The target is the multifunctional methyltransferase subunit TRM112-like protein, a small partner of several methyltransferases. Its site combines helical and loop surfaces, mixing nonpolar and charged side chains.

Target sequence: MKLLTHNMLTSHVKGVTKGYPLIIKATEVKVNELDFNAQFVSRMIPKLEWPALVQAAEWLGQSQELPDTLIPDYENDEEFLRKVHRVLLEVEVIEGCLQCPESGREFPISKGVPNMLLNEGE

The binder is a 70-residue minibinder with two helices.

Starting sequence: QSRKKSKAELKREAYERHLAMLLLILKKFKEKTKDFEGDKDEIIKKHVRDFYLDVAPIKLNIIAFLKELQ

All structures and outcomes here are computed from models, not measured. Each candidate carries replacements in the binder and is compared with the reference, the best design up to that point.

## F51I

The binder's F51, in helix 2, rests against the target's L4 and M8. Is F51I predicted to enhance binding? No, it reduces predicted binding greatly. Isoleucine reaches only M8, and the binder shifts. The smaller, branched side chain probably cannot fill the space the ring occupies.

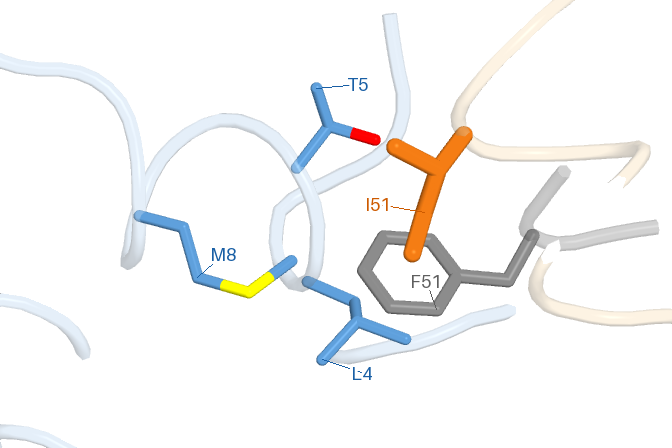
F51I beside the target's L4, T5 and M8, with the old side chain gray, the new one orange and target residues blue. The close-ups each come from a single predicted structure, whose polar contacts are dashed; the text follows the consensus of the predictions, so the two can differ.

## F65R

The binder's F65, late in helix 2, contacts the target's L117. Would F65R be expected to bind less well? No, better binding is predicted, and this becomes the reference. Arginine keeps the contact, while the binder's D39 gains a salt bridge to the target's R43. A long side chain with a charged tip may suit this loop better than a wholly nonpolar ring.

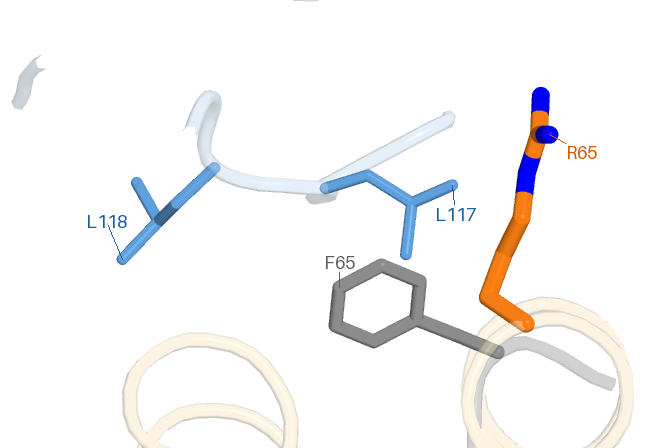
F65R beside the target's L117 and L118.

## H18K+I25L

In helix 1, H18 touches the target's M116 and hydrogen-bonds to its backbone, while I25 meets the target's M8, L9 and H12. Is H18K+I25L predicted to bind less or more avidly? About equally, in the model. Lysine keeps M116 without the hydrogen bond, and leucine keeps M8 and L9, suggesting that the retained packing suffices.

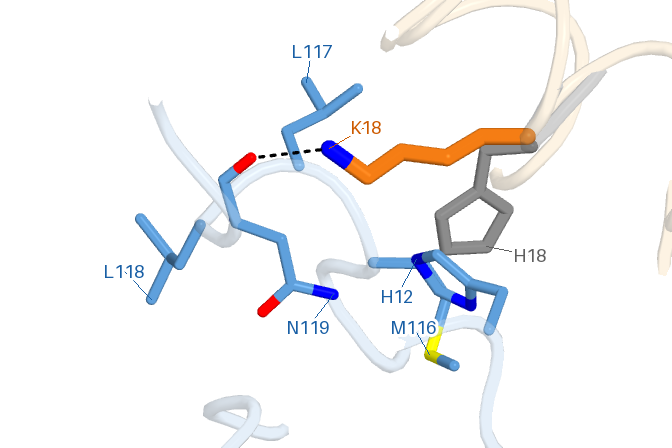
H18K near the target's H12, M116, L117 and L118.

## I25H

The reference still has I25 against the target's M8, L9 and H12. Is I25H likely to hurt the interaction? Yes, it is predicted to. Histidine trades these neighbors for the target's T10. A polar ring seems a poor match for the methionine and leucine that an aliphatic side chain covers.

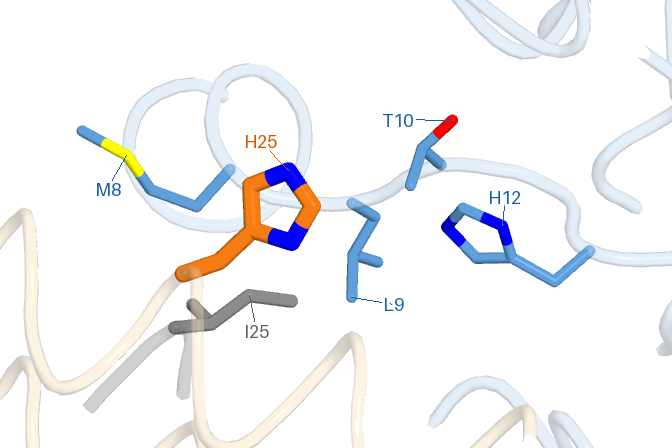
I25H near the target's M8, L9, T10 and H12.

## K46L+D54E

In helix 2, K46 grazes the target's L34, and D54 forms a salt bridge with the target's K2. Does K46L+D54E enhance predicted binding? No, it reduces it. Leucine finds no lasting partner. Glutamate loses the salt bridge, although it touches the target's M1 and hydrogen-bonds to T5 and the K2 backbone. Either replacement could be responsible.

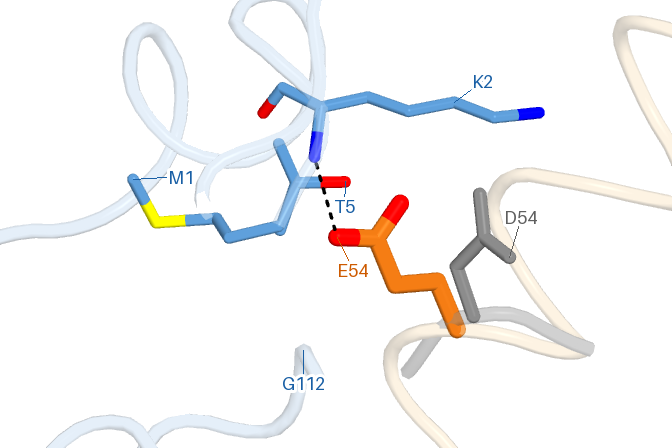
D54E near the target's M1, K2, T5 and G112.

## H47T

The binder's H47, in helix 2, contacts the target's L34, F40 and L89 and hydrogen-bonds to the target's D35 backbone. Is H47T predicted to bind less well? No, comparable binding is expected. Threonine retains only F40 and L89, so histidine's other contacts appear dispensable here.

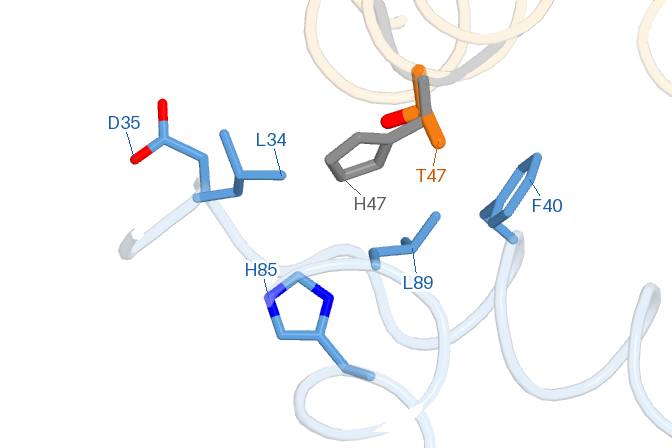
H47T near the target's L34, D35, F40 and L89.

## F36Y+R65L

F36, in helix 1, lies against the target's F40, R43 and M44, while R65 meets the target's L117. Is F36Y+R65L modelled to bind less or more avidly? Far less avidly. The binder shifts, and neither new residue holds a steady contact. Burying a hydroxyl may be costly, but that cannot be separated from losing the arginine.

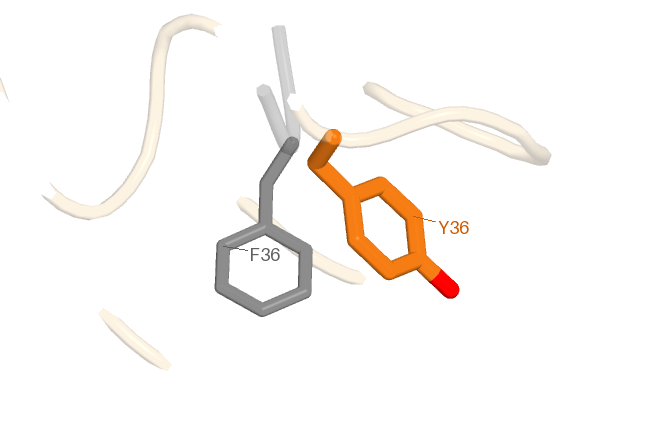
F36Y, with the old binder laid onto the new pose and no target residue close enough to draw.

## K32H+D50P

K32, in helix 1, contacts the target's K47 and shares backbone hydrogen bonds with it. D50, in helix 2, pairs with the target's K2. Is K32H+D50P likely to harm binding? Yes, the predicted harm is large. Histidine touches K47 without the hydrogen bonds, and proline scarcely reaches K2. Proline also tends to disrupt helices, though either replacement may contribute.

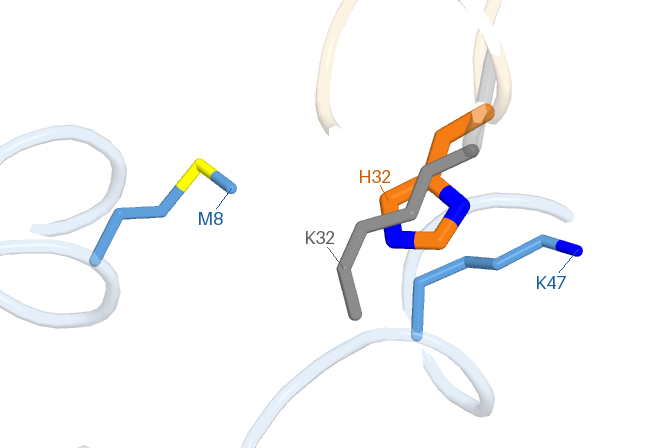
K32H near the target's M8 and K47.

## L23A

The binder's L23, in helix 1, has no lasting contact with the target. Does L23A enhance modelled binding? No, predicted binding is essentially unaltered. Alanine also stays out of contact, and it generally sits well in helices.

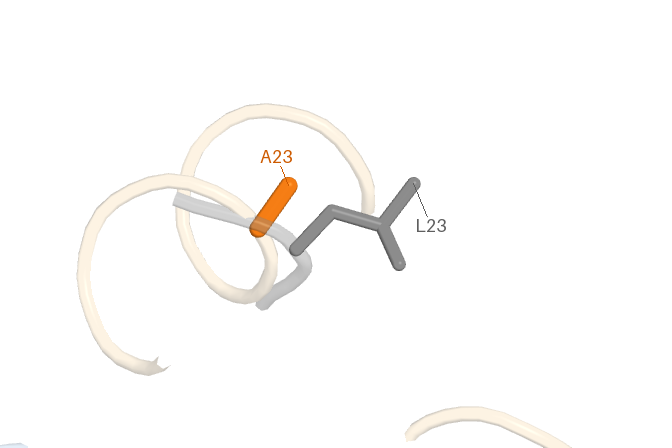
L23A, with no target residue close enough to draw.

## F36E+I58W

F36 covers the target's F40, R43 and M44, and I58, in helix 2, meets the target's P114 and M116. Would F36E+I58W be expected to bind less well? Yes, it is predicted to bind more weakly. Glutamate keeps F40 and forms a salt bridge with R43 but loses M44. Tryptophan leaves M116 and spreads over the target's T5, L9, V113 and P114. These new contacts may not repay the disturbed packing, but neither replacement is tested alone.

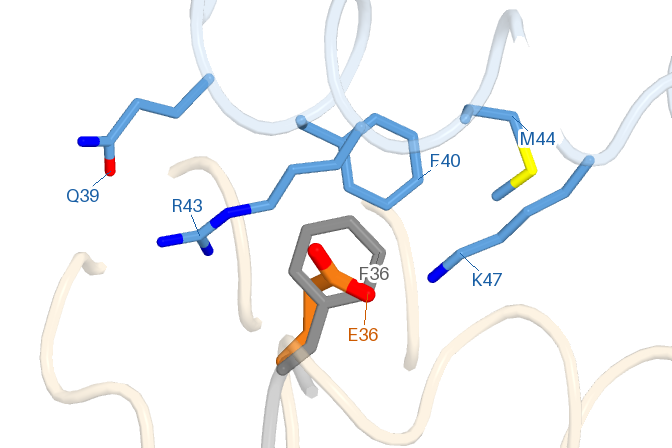
F36E near the target's F40, R43, M44 and K47.

## H47V

H47 still contacts the target's L34, F40, L89 and D35 backbone. Is H47V computed to bind less or more avidly? Far less avidly, by prediction. Valine keeps F40 and L89, just as threonine does, so its contacts do not explain the difference. Some polarity may matter here, and the binder's F51 also loses its contact with the target's L4.

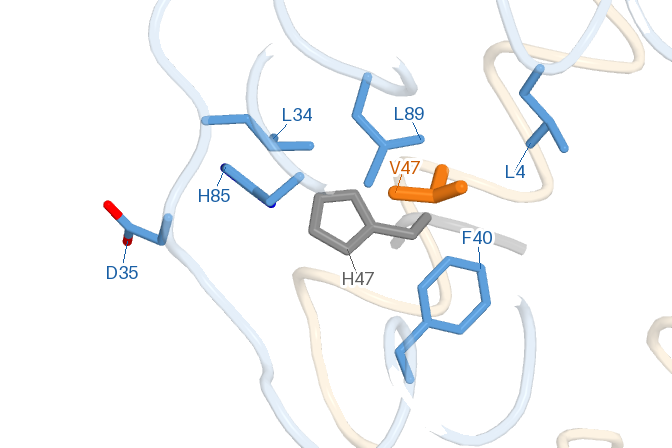
H47V near the target's L4, L34, D35, F40 and L89.

## E16D+L60E

Neither E16 in helix 1 nor L60 in helix 2 steadily touches the target. Is E16D+L60E likely to hurt the interaction? No, it is actually predicted to help, and it becomes the reference, retaining F65R. Both new residues remain out of contact, while the binder's H18 picks up the target's L117. The benefit is presumably indirect and cannot be assigned to either replacement.

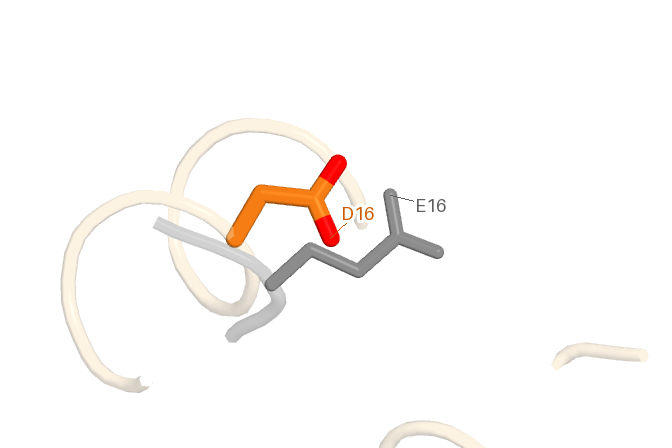
E16D, with no target residue close enough to draw.

## D39E

D39, in the loop between the binder's helices, forms a salt bridge with the target's R43. Does D39E enhance computed binding? Yes, it is predicted to, and it joins the reference. Glutamate keeps the bridge, perhaps reaching it more comfortably with its extra carbon. Elsewhere, the binder's E13 gains a salt bridge with the target's K14.

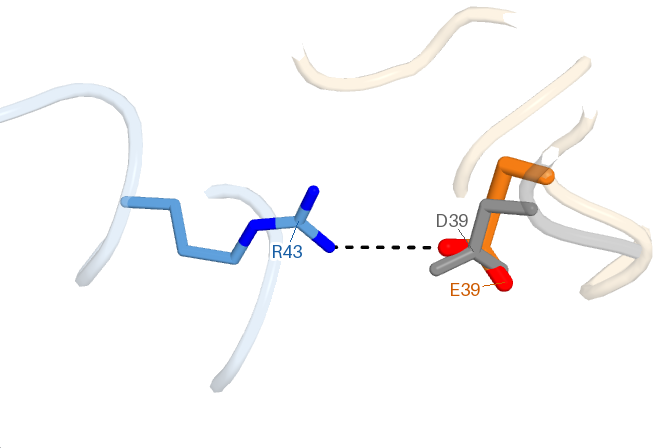
D39E beside the target's R43.

## I43V

The binder's I43, early in helix 2, leans on the target's D35 and N37. Would I43V be expected to bind less well? No, comparable binding is predicted, and the reference stands. Valine keeps both neighbors, so isoleucine's extra carbon seems to add little.

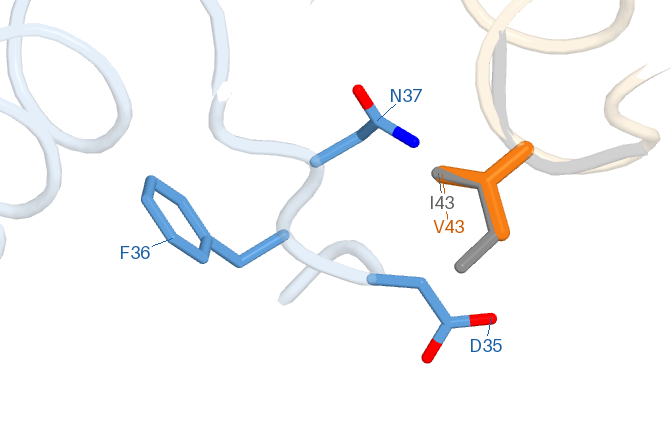
I43V near the target's D35, F36 and N37.

## L24I+P57Y

L24, in helix 1, brushes the target's T10 and H12, while P57, in helix 2, contacts the target's V113. Is L24I+P57Y predicted to bind less or more avidly? Less avidly. Isoleucine makes no steady contact, and tyrosine still meets V113. The binder's F51 and D54 lose the target's T5 and M1, respectively. Tyrosine's bulk may displace the helix, although L24I could contribute.

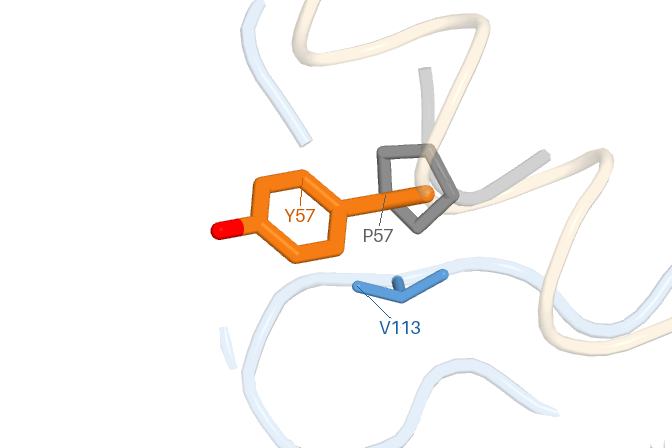
P57Y beside the target's V113.

## F51Y

In the current reference, F51 sits against the target's L4, T5 and M8. Is F51Y likely to hurt binding? No, predicted binding stays about the same. Tyrosine loses T5 but keeps L4 and M8. Together with F51I, this suggests that the aromatic ring matters and a hydroxyl is tolerated.

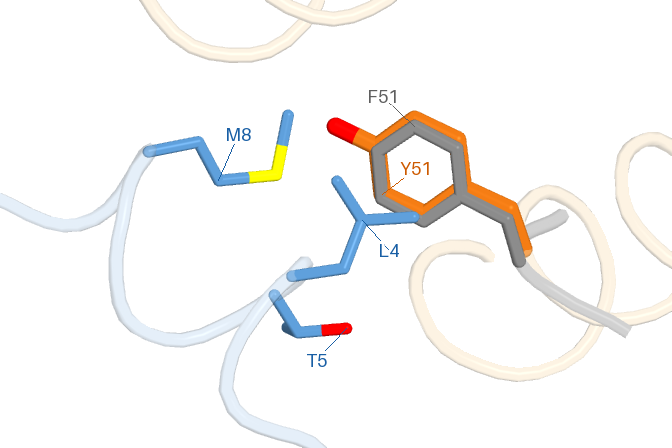
F51Y near the target's L4, T5 and M8.

## R17Y+D54Y

R17, in helix 1, lies against the target's K14. D54 touches the target's M1 and K2 and hydrogen-bonds to T5 and the K2 backbone. Does R17Y+D54Y enhance modelled binding? No, it reduces it greatly. Y17 turns to the target's L118, and Y54 swaps its partners for a hydrogen bond to the target's G112 backbone. Losing aspartate's bonds is a plausible cause, though Y17 may share the blame.

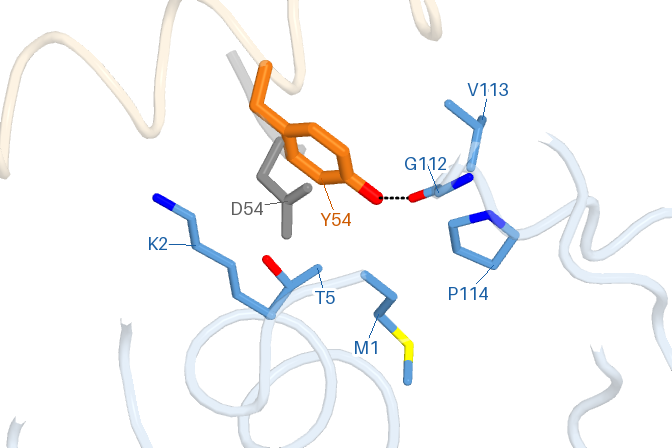
D54Y near the target's M1, K2, T5 and G112.

## D35M

The binder's D35, in helix 1, forms a salt bridge with the target's K47, and its backbone hydrogen-bonds to the target's R43. Would D35M be expected to bind less well? No, comparable binding is predicted. Methionine keeps the backbone bond and lies along the target's R43, M44 and K47, packing that may offset the lost salt bridge.

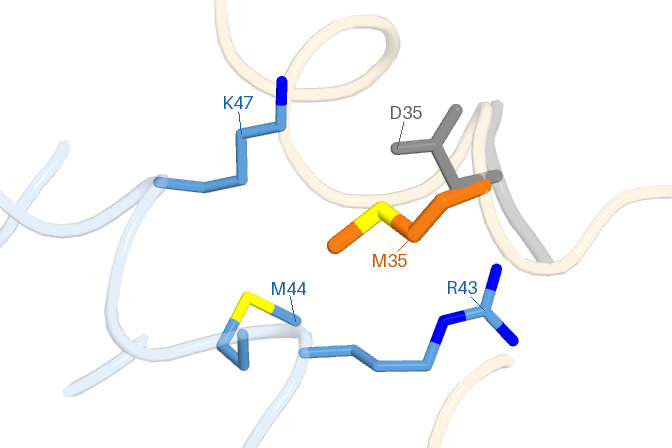
D35M near the target's R43, M44 and K47.

## What this target wants

The best design carries E16D+D39E+L60E+F65R and is predicted to bind far better than the start.

Final sequence: QSRKKSKAELKREAYDRHLAMLLLILKKFKEKTKDFEGEKDEIIKKHVRDFYLDVAPIKENIIARLKELQ

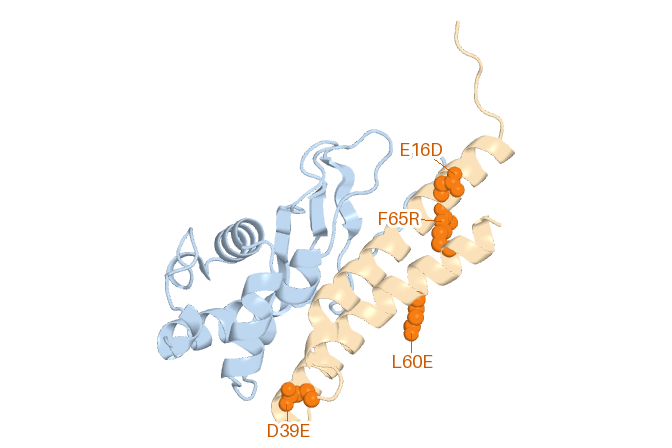
The final complex, with the target pale blue, the binder pale orange and side chains that differ from the start as orange spheres.

The predictions favor a nonpolar center: an aromatic ring at binder position 51 against the target's L4 and M8, and an aliphatic side chain at 25 against the target's M8 and L9. They also support keeping the binder's F36 on the target's F40, R43 and M44, although it is only ever replaced alongside another residue.

Around that center, they favor glutamate at binder position 39 for the target's R43, arginine at 65 by the target's L117, and histidine or threonine at 47 against the target's F40 and L89. Paired replacements tentatively support keeping the binder's D54 and D50 near the target's K2, and adopting E16D+L60E away from the interface. Binder positions 23, 35 and 43 show some freedom.

The predictions argue against isoleucine at binder position 51, histidine at 25 and valine at 47. With less certainty, they discourage proline at 50 and large aromatic side chains at 54, 57 and 58.